# Substitutions in a minibinder against a Photobacterium OmpA-like protein

The target was the outer membrane protein OmpA-like transmembrane domain-containing protein from Photobacterium.

Target sequence: MKKHTLLVGLLFCTNATASLIQGHEIYTMFGAGFNNDNTQFQFTPGFQISNRWYLESTMLFDYDIDMYSYSSNSKLNQSTDSFSVALTPLYMYPVSEYFTSYAKLGGYFAKYKSTRNDESNNSVQLLEKYSEDGITFGVGLQYTTTGPTMGETMLSARLGADWYNKGYTPKHLDKRPVIGIQMGLVF

Starting binder sequence: DIFHHPASMILSTLSIFALYLRRRREAEGLGGEERREKEAEIRAEIRQLALLTNISQIIQAILDF

All structures and binding outcomes below were computed, and none was measured.

## 1. L52F/L63A

Where L52F/L63A was made, the binder's predicted affinity was preserved. On helix 2, binder L52 had grazed target T14, whereas the larger F52 rested against target L11 and T17. Position 63 made no lasting contact as either residue. The added contact brought no evident benefit, and the starting design remained the reference.

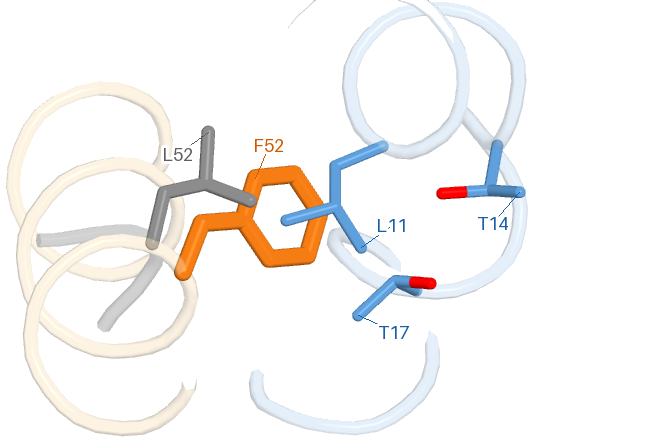
L52F beside target L11, T14 and T17, with the old side chain gray, the new one orange and target residues blue. Dashes in these pictures mark polar contacts in a single prediction; the text follows the consensus of the predictions, so the two can differ.

## 2. N54T

The next substitution was N54T. It hurt predicted binding and was discarded. Binder N54, on helix 2, had hydrogen-bonded to target T28 and lain against target P45. Threonine kept only the P45 contact, and binder T13 also lost touch with T28. The shorter, branched side chain probably could not place its polar group within bonding reach.

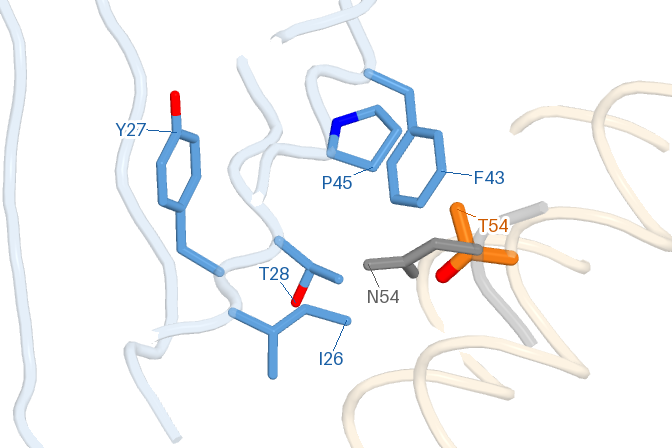
N54T with target Y27, T28 and P45.

## 3. M9D/R43I/L51H/F65L

The complex bearing M9D/R43I/L51H/F65L was predicted to be far looser than with the reference, which was kept. No reliable pose emerged, so the new contacts were unknown. Binder M9 had lain among target F43, M59 and F61, a poor setting for a carboxylate, and isoleucine could not reproduce the salt bridge from binder R43 to target E152. Either may have contributed, as may the changes at hydrophobic positions 51 and 65.

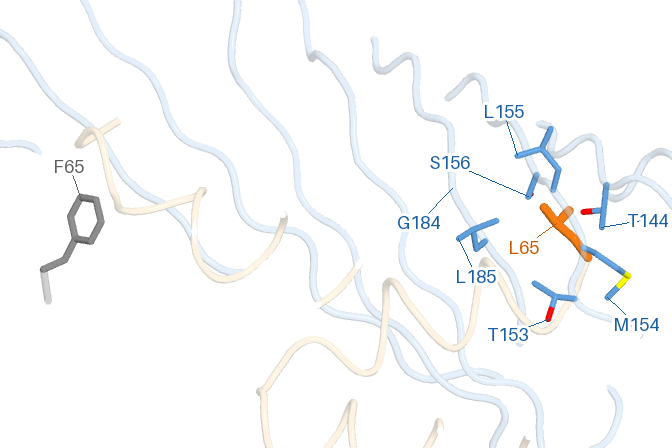
F65L, with the variant laid onto the earlier design's pose, near target T153, M154, L155 and L185.

## 4. P6I/F17Y/I46T/N54Q

With P6I/F17Y/I46T/N54Q, predicted affinity fell steeply, and the reference stood. Binder Y17 gave up target M150 and T153, keeping L185 and reaching F187. Binder I6 and T46 retained their partners, while Q54 still bonded to target T28 and added the Y27 backbone. Elsewhere, binder I2 left target Y63. The extra hydrogen bond evidently did not offset the other changes, whose costs could not be separated.

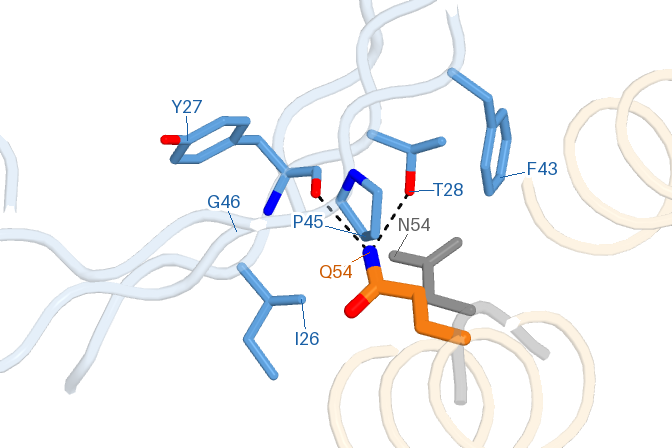
N54Q with target Y27, T28, P45 and G46.

## 5. M9A

M9A was examined alone. It helped predicted binding and became the reference. On helix 1, binder M9 had spanned target F43, M59 and F61, whereas alanine touched only F43. On helix 2, however, binder A50 gained target I26, and binder L51 gained target A18 and F47. Methionine may have fitted awkwardly, so that its removal let helix 2 settle, although some contacts were also lost.

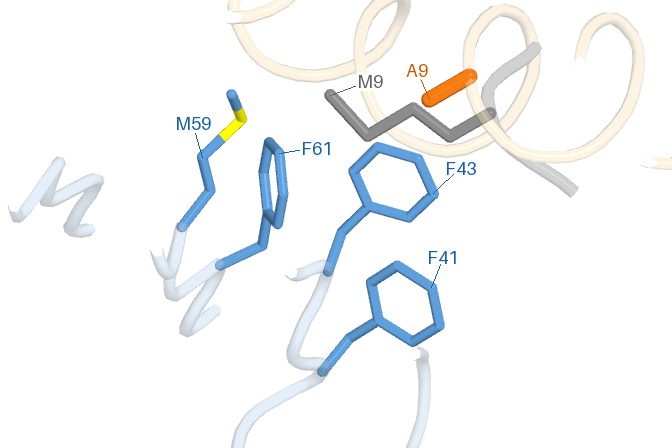
M9A among target F41, F43, M59 and F61.

## 6. P6H/R43E/I58V/I59L

The modelled complex with P6H/R43E/I58V/I59L was much looser than with the M9A reference, and the variant was dropped. R43E replaced the salt bridge to target E152 with closely spaced negative charges, a plausible but unisolated cause. Binder V58 exchanged target P45 and S57 for M59, and binder L59 only skimmed target L10. A new hydrogen bond from binder H6 to the target Q42 backbone did not compensate.

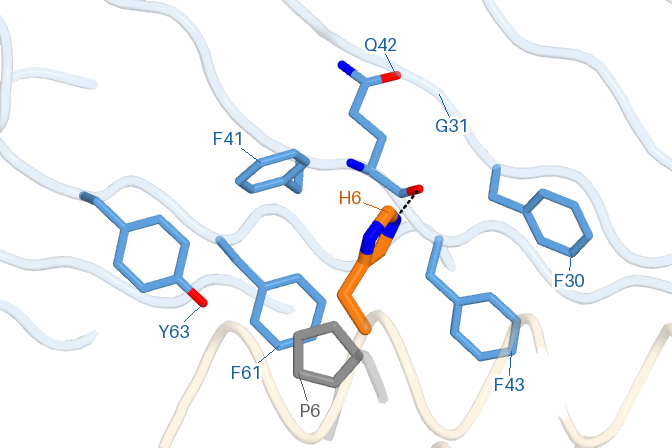
P6H with target F41, Q42 and F61.

## 7. F3L/Q60W

Where F3L/Q60W was introduced, computed affinity slipped, and neither substitution was retained. Binder position 3, in the N-terminal loop, touched target Y63 as either residue, and position 60 had no persistent partner before or after. Binder R47 traded a contact with target G23 for one with I26. These small differences did not explain the loss.

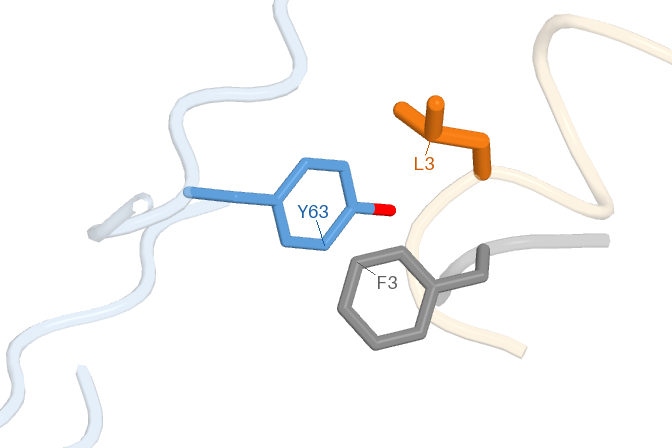
F3L beside target Y63, with the old binder laid onto the new pose.

## 8. D1S/I62L

The pair D1S/I62L came next. It improved predicted binding and joined M9A in the reference. Binder I62, near the end of helix 2, had scarcely reached target V85, whereas L62 sat against it. Position 1 remained without a stable contact. Leucine's different branching may have suited this hydrophobic patch, but a contribution from D1S could not be excluded.

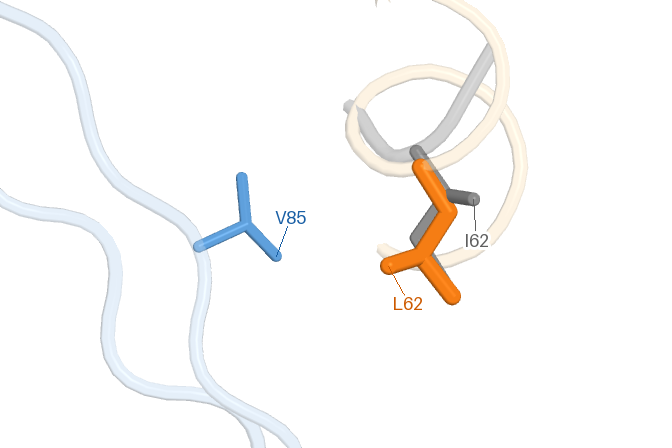
I62L beside target V85.

## 9. P6A/T13S/A44E/N54T

The binder bearing P6A/T13S/A44E/N54T was expected to form a far looser complex than the reference and was set aside. In a shifted pose, binder T54 lacked asparagine's hydrogen bonds to target T28 and the Y27 and G46 backbones, and binder A6 lost target F61. Binder S13 and E44 formed new bonds to target T28 and the G23 backbone, respectively. N54T, already unfavorable alone, probably accounted for part of the decline.

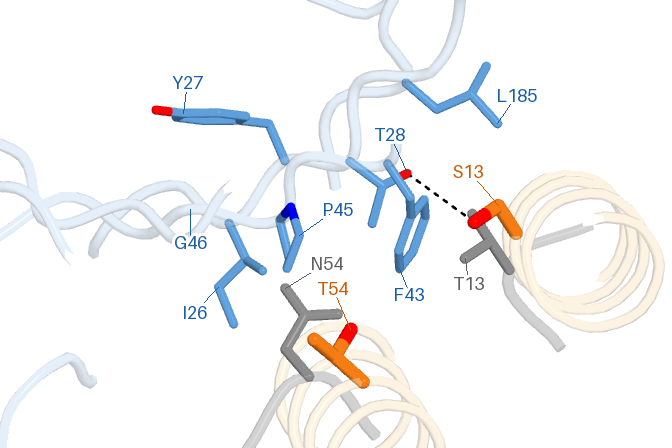
N54T and T13S with target Y27, T28, P45 and G46.

## 10. A9S/L51V/I58N/A61F

With A9S/L51V/I58N/A61F, predicted affinity dropped sharply, leaving the reference in place. The variant could not be positioned with confidence. Previously, binder L51 had nestled among target A18, I21, I26 and F47, and binder A61 against target M59, F83 and V85. Shortening the former, enlarging the latter or adding polarity at positions 9 and 58 could each have disturbed hydrophobic packing.

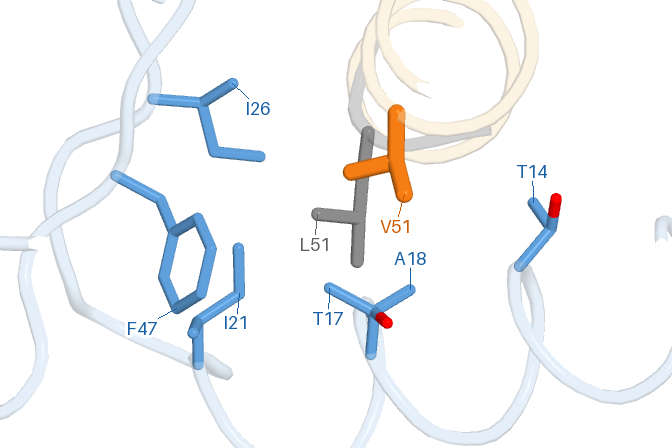
L51V with target A18, I21, I26 and F47.

## 11. R24M

R24M was tested singly. It did not appreciably change predicted binding and was not adopted. Binder R24, on helix 1, had hydrogen-bonded to the backbone of target T149, whereas methionine found no regular partner. This bond to a target loop therefore appeared dispensable, perhaps because water could readily replace it.

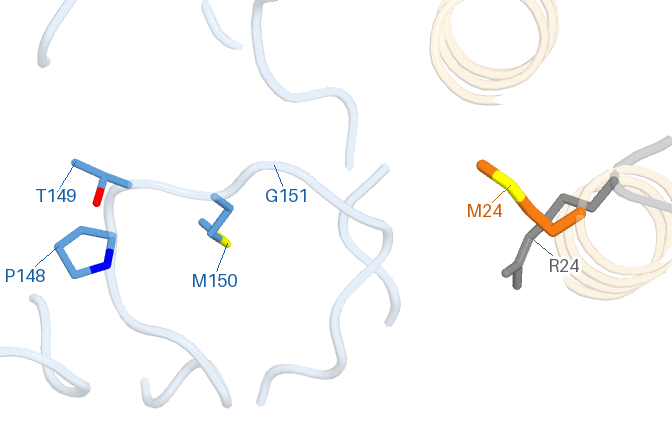
R24M beside target P148, T149, M150 and G151.

## 12. L52A

The complex carrying L52A was predicted to be far looser, so the reference kept its leucine. Local contacts did not explain this: binder L52 had no consistent partner, while A52 touched target T14. Farther away, binder F3 and H4 left target F83, and binder I10 left target F43. Since phenylalanine was tolerated in variant 1, hydrophobic bulk here may have supported the bound arrangement indirectly.

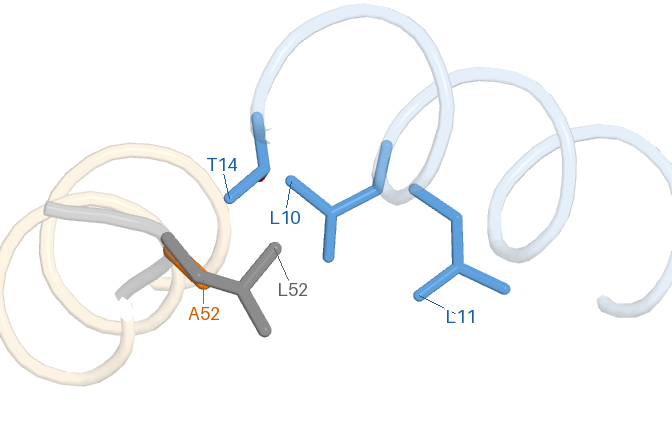
L52A with target L10, L11 and T14.

## 13. H4W/Q48N/Q57Y/F65V

Where H4W/Q48N/Q57Y/F65V was made, modelled affinity held roughly level, and the reference was unchanged. Binder V65 kept target F83, V85 and F109 but lost A110 and K111. Binder W4 lost target F83, Y57 still met target F43, and position 48 stayed unengaged. In this combination, a smaller hydrophobic residue seemed sufficient at the C-terminus.

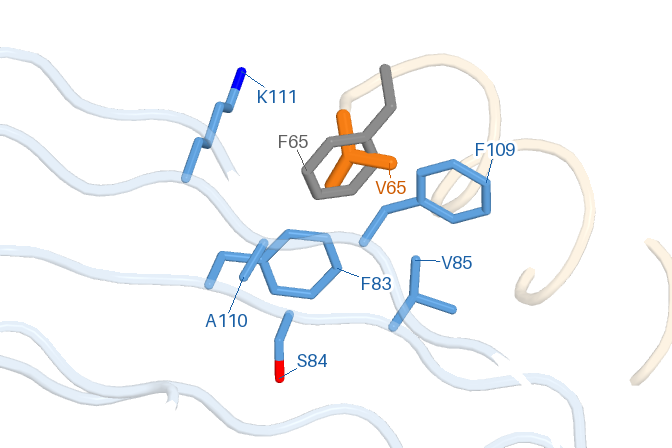
F65V with target F83, V85, F109 and K111.

## 14. I10V/Q57L

The following variant carried I10V/Q57L. It greatly weakened predicted binding and was rejected. Binder I10 had contacted target F30, F41 and F43, but valine reached only F30, and the pose moved. Binder position 57 stayed against F43. Reduced coverage of this aromatic cluster was a plausible cause, although I10V was not tested alone.

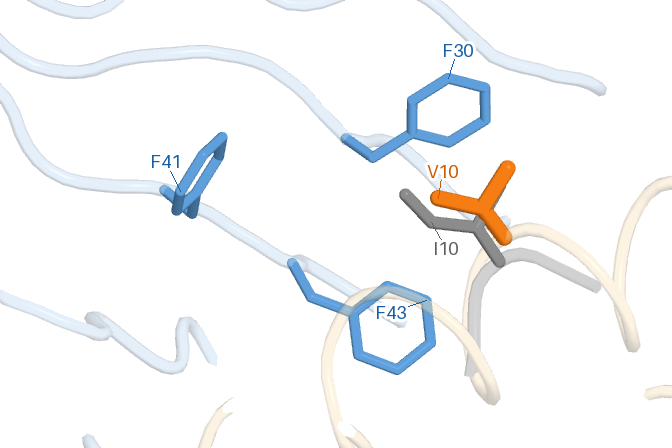
I10V with target F30, F41 and F43.

## 15. F17L/I42V/L51F/L62I

The computed complex with F17L/I42V/L51F/L62I was much looser than with the reference, which was retained. Binder F17 had covered target M150, T153, L185 and F187, whereas leucine kept only L185. Binder F51 exchanged target A18 for T17, I62 still touched target V85, and position 42 had no stable target contact. Lost coverage at position 17 may have mattered, as may the reversal of I62L.

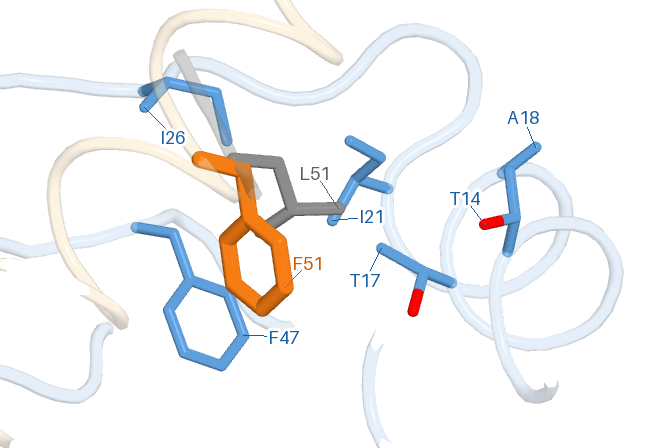
L51F among target T17, A18, I21, I26 and F47.

## 16. A9I/F17Q/L21N/L51F

With A9I/F17Q/L21N/L51F, predicted affinity climbed, and the variant became the reference. In an altered pose, binder I9 extended beyond target F43 to F30 and F41. Binder Q17 stayed against target T153 and L185 while hydrogen-bonding to T153 and the M150 backbone. Binder F51 met target T17, I21, I26 and F47, and binder N21 only brushed target T149 and M150.

Isoleucine may have fitted the aromatic cluster better than alanine or methionine, while glutamine's amide plausibly suited the loop's polar groups. No substitution could be credited alone, and L51F had also appeared in unfavorable variant 15.

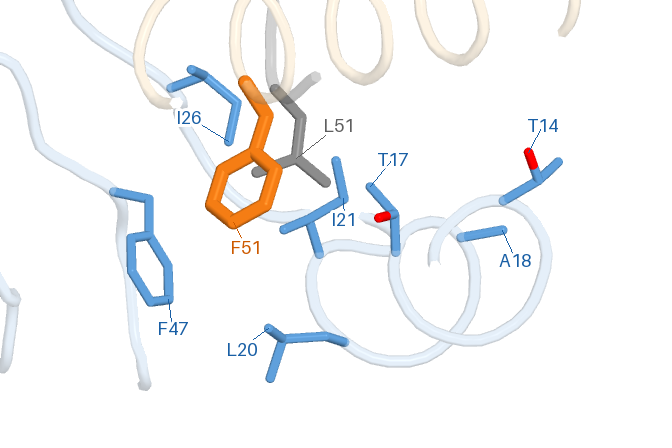
L51F with target T17, L20, I21, I26 and F47.

## 17. Y20W/S56I/Q57M/F65H

Y20W/S56I/Q57M/F65H was then considered. It hurt predicted binding and was not kept. Binder W20 lay against target E152, T153 and F187 but lacked tyrosine's hydrogen bond to the E152 backbone, and binder I46 lost F187. Binder H65 gave up target D81 and S82 while gaining F61 and a backbone bond with K111. Contacts at positions 56 and 57 were unchanged. The rearrangement around position 20 was one possible cause.

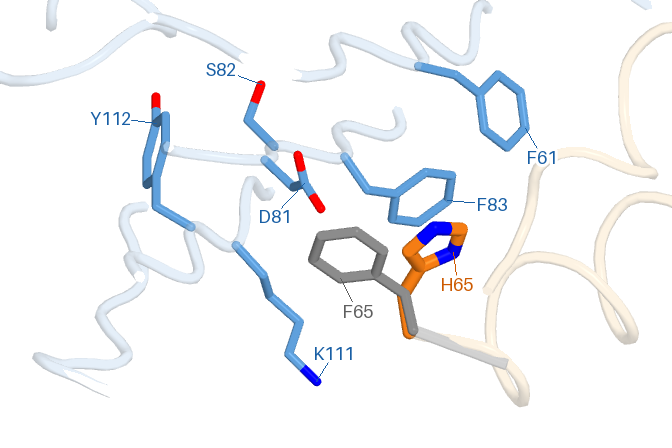
F65H with target F61, D81, S82, F83 and K111.

## Final design and target preferences

The best design was variant 16, which carried D1S/M9I/F17Q/L21N/L51F/I62L relative to the start. It was predicted to bind far better than the starting design, with a confidently modelled interface.

Final binder sequence: SIFHHPASIILSTLSIQALYNRRRREAEGLGGEERREKEAEIRAEIRQLAFLTNISQIIQALLDF

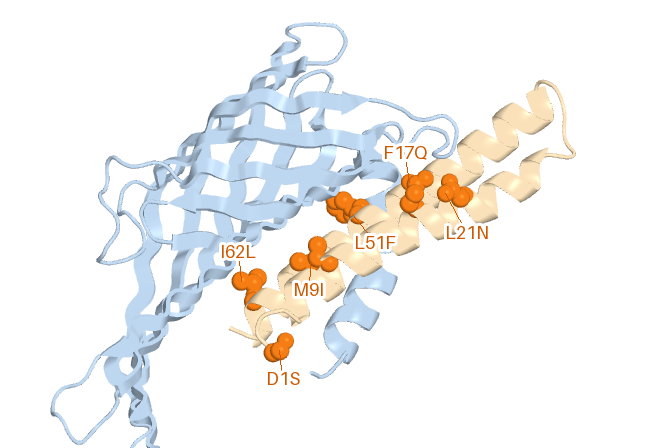
The final complex, with the target pale blue, the binder pale orange and side chains differing from the start as orange spheres.

The predictions favored two helices presenting a largely hydrophobic face to the target's strands. On helix 1, binder I9 and I10 together covered target F30, F41 and F43. On helix 2, leucine or phenylalanine at position 51 lay among target I21, I26 and F47, while binder I58, A61 and L62 continued the nonpolar surface across target P45, M59 and F83. Binder I16, I46 and A50 surrounded target F187.

Polar side chains were favored where they had specific partners: asparagine at 54 for target T28, arginine at 43 for target E152 and, in the final combination, glutamine at 17 for target M150 and T153. Binder R47 bonded to the target backbone at H24 and F187 but was never varied.

Single substitutions argued against methionine at 9, alanine at 52 and threonine at 54. Combined variants suggested, less certainly, avoiding a negative charge at 43, polar residues at 9 or 58, and shorter side chains at 10 or 51. Additional contacts or hydrogen bonds did not by themselves ensure better predicted binding.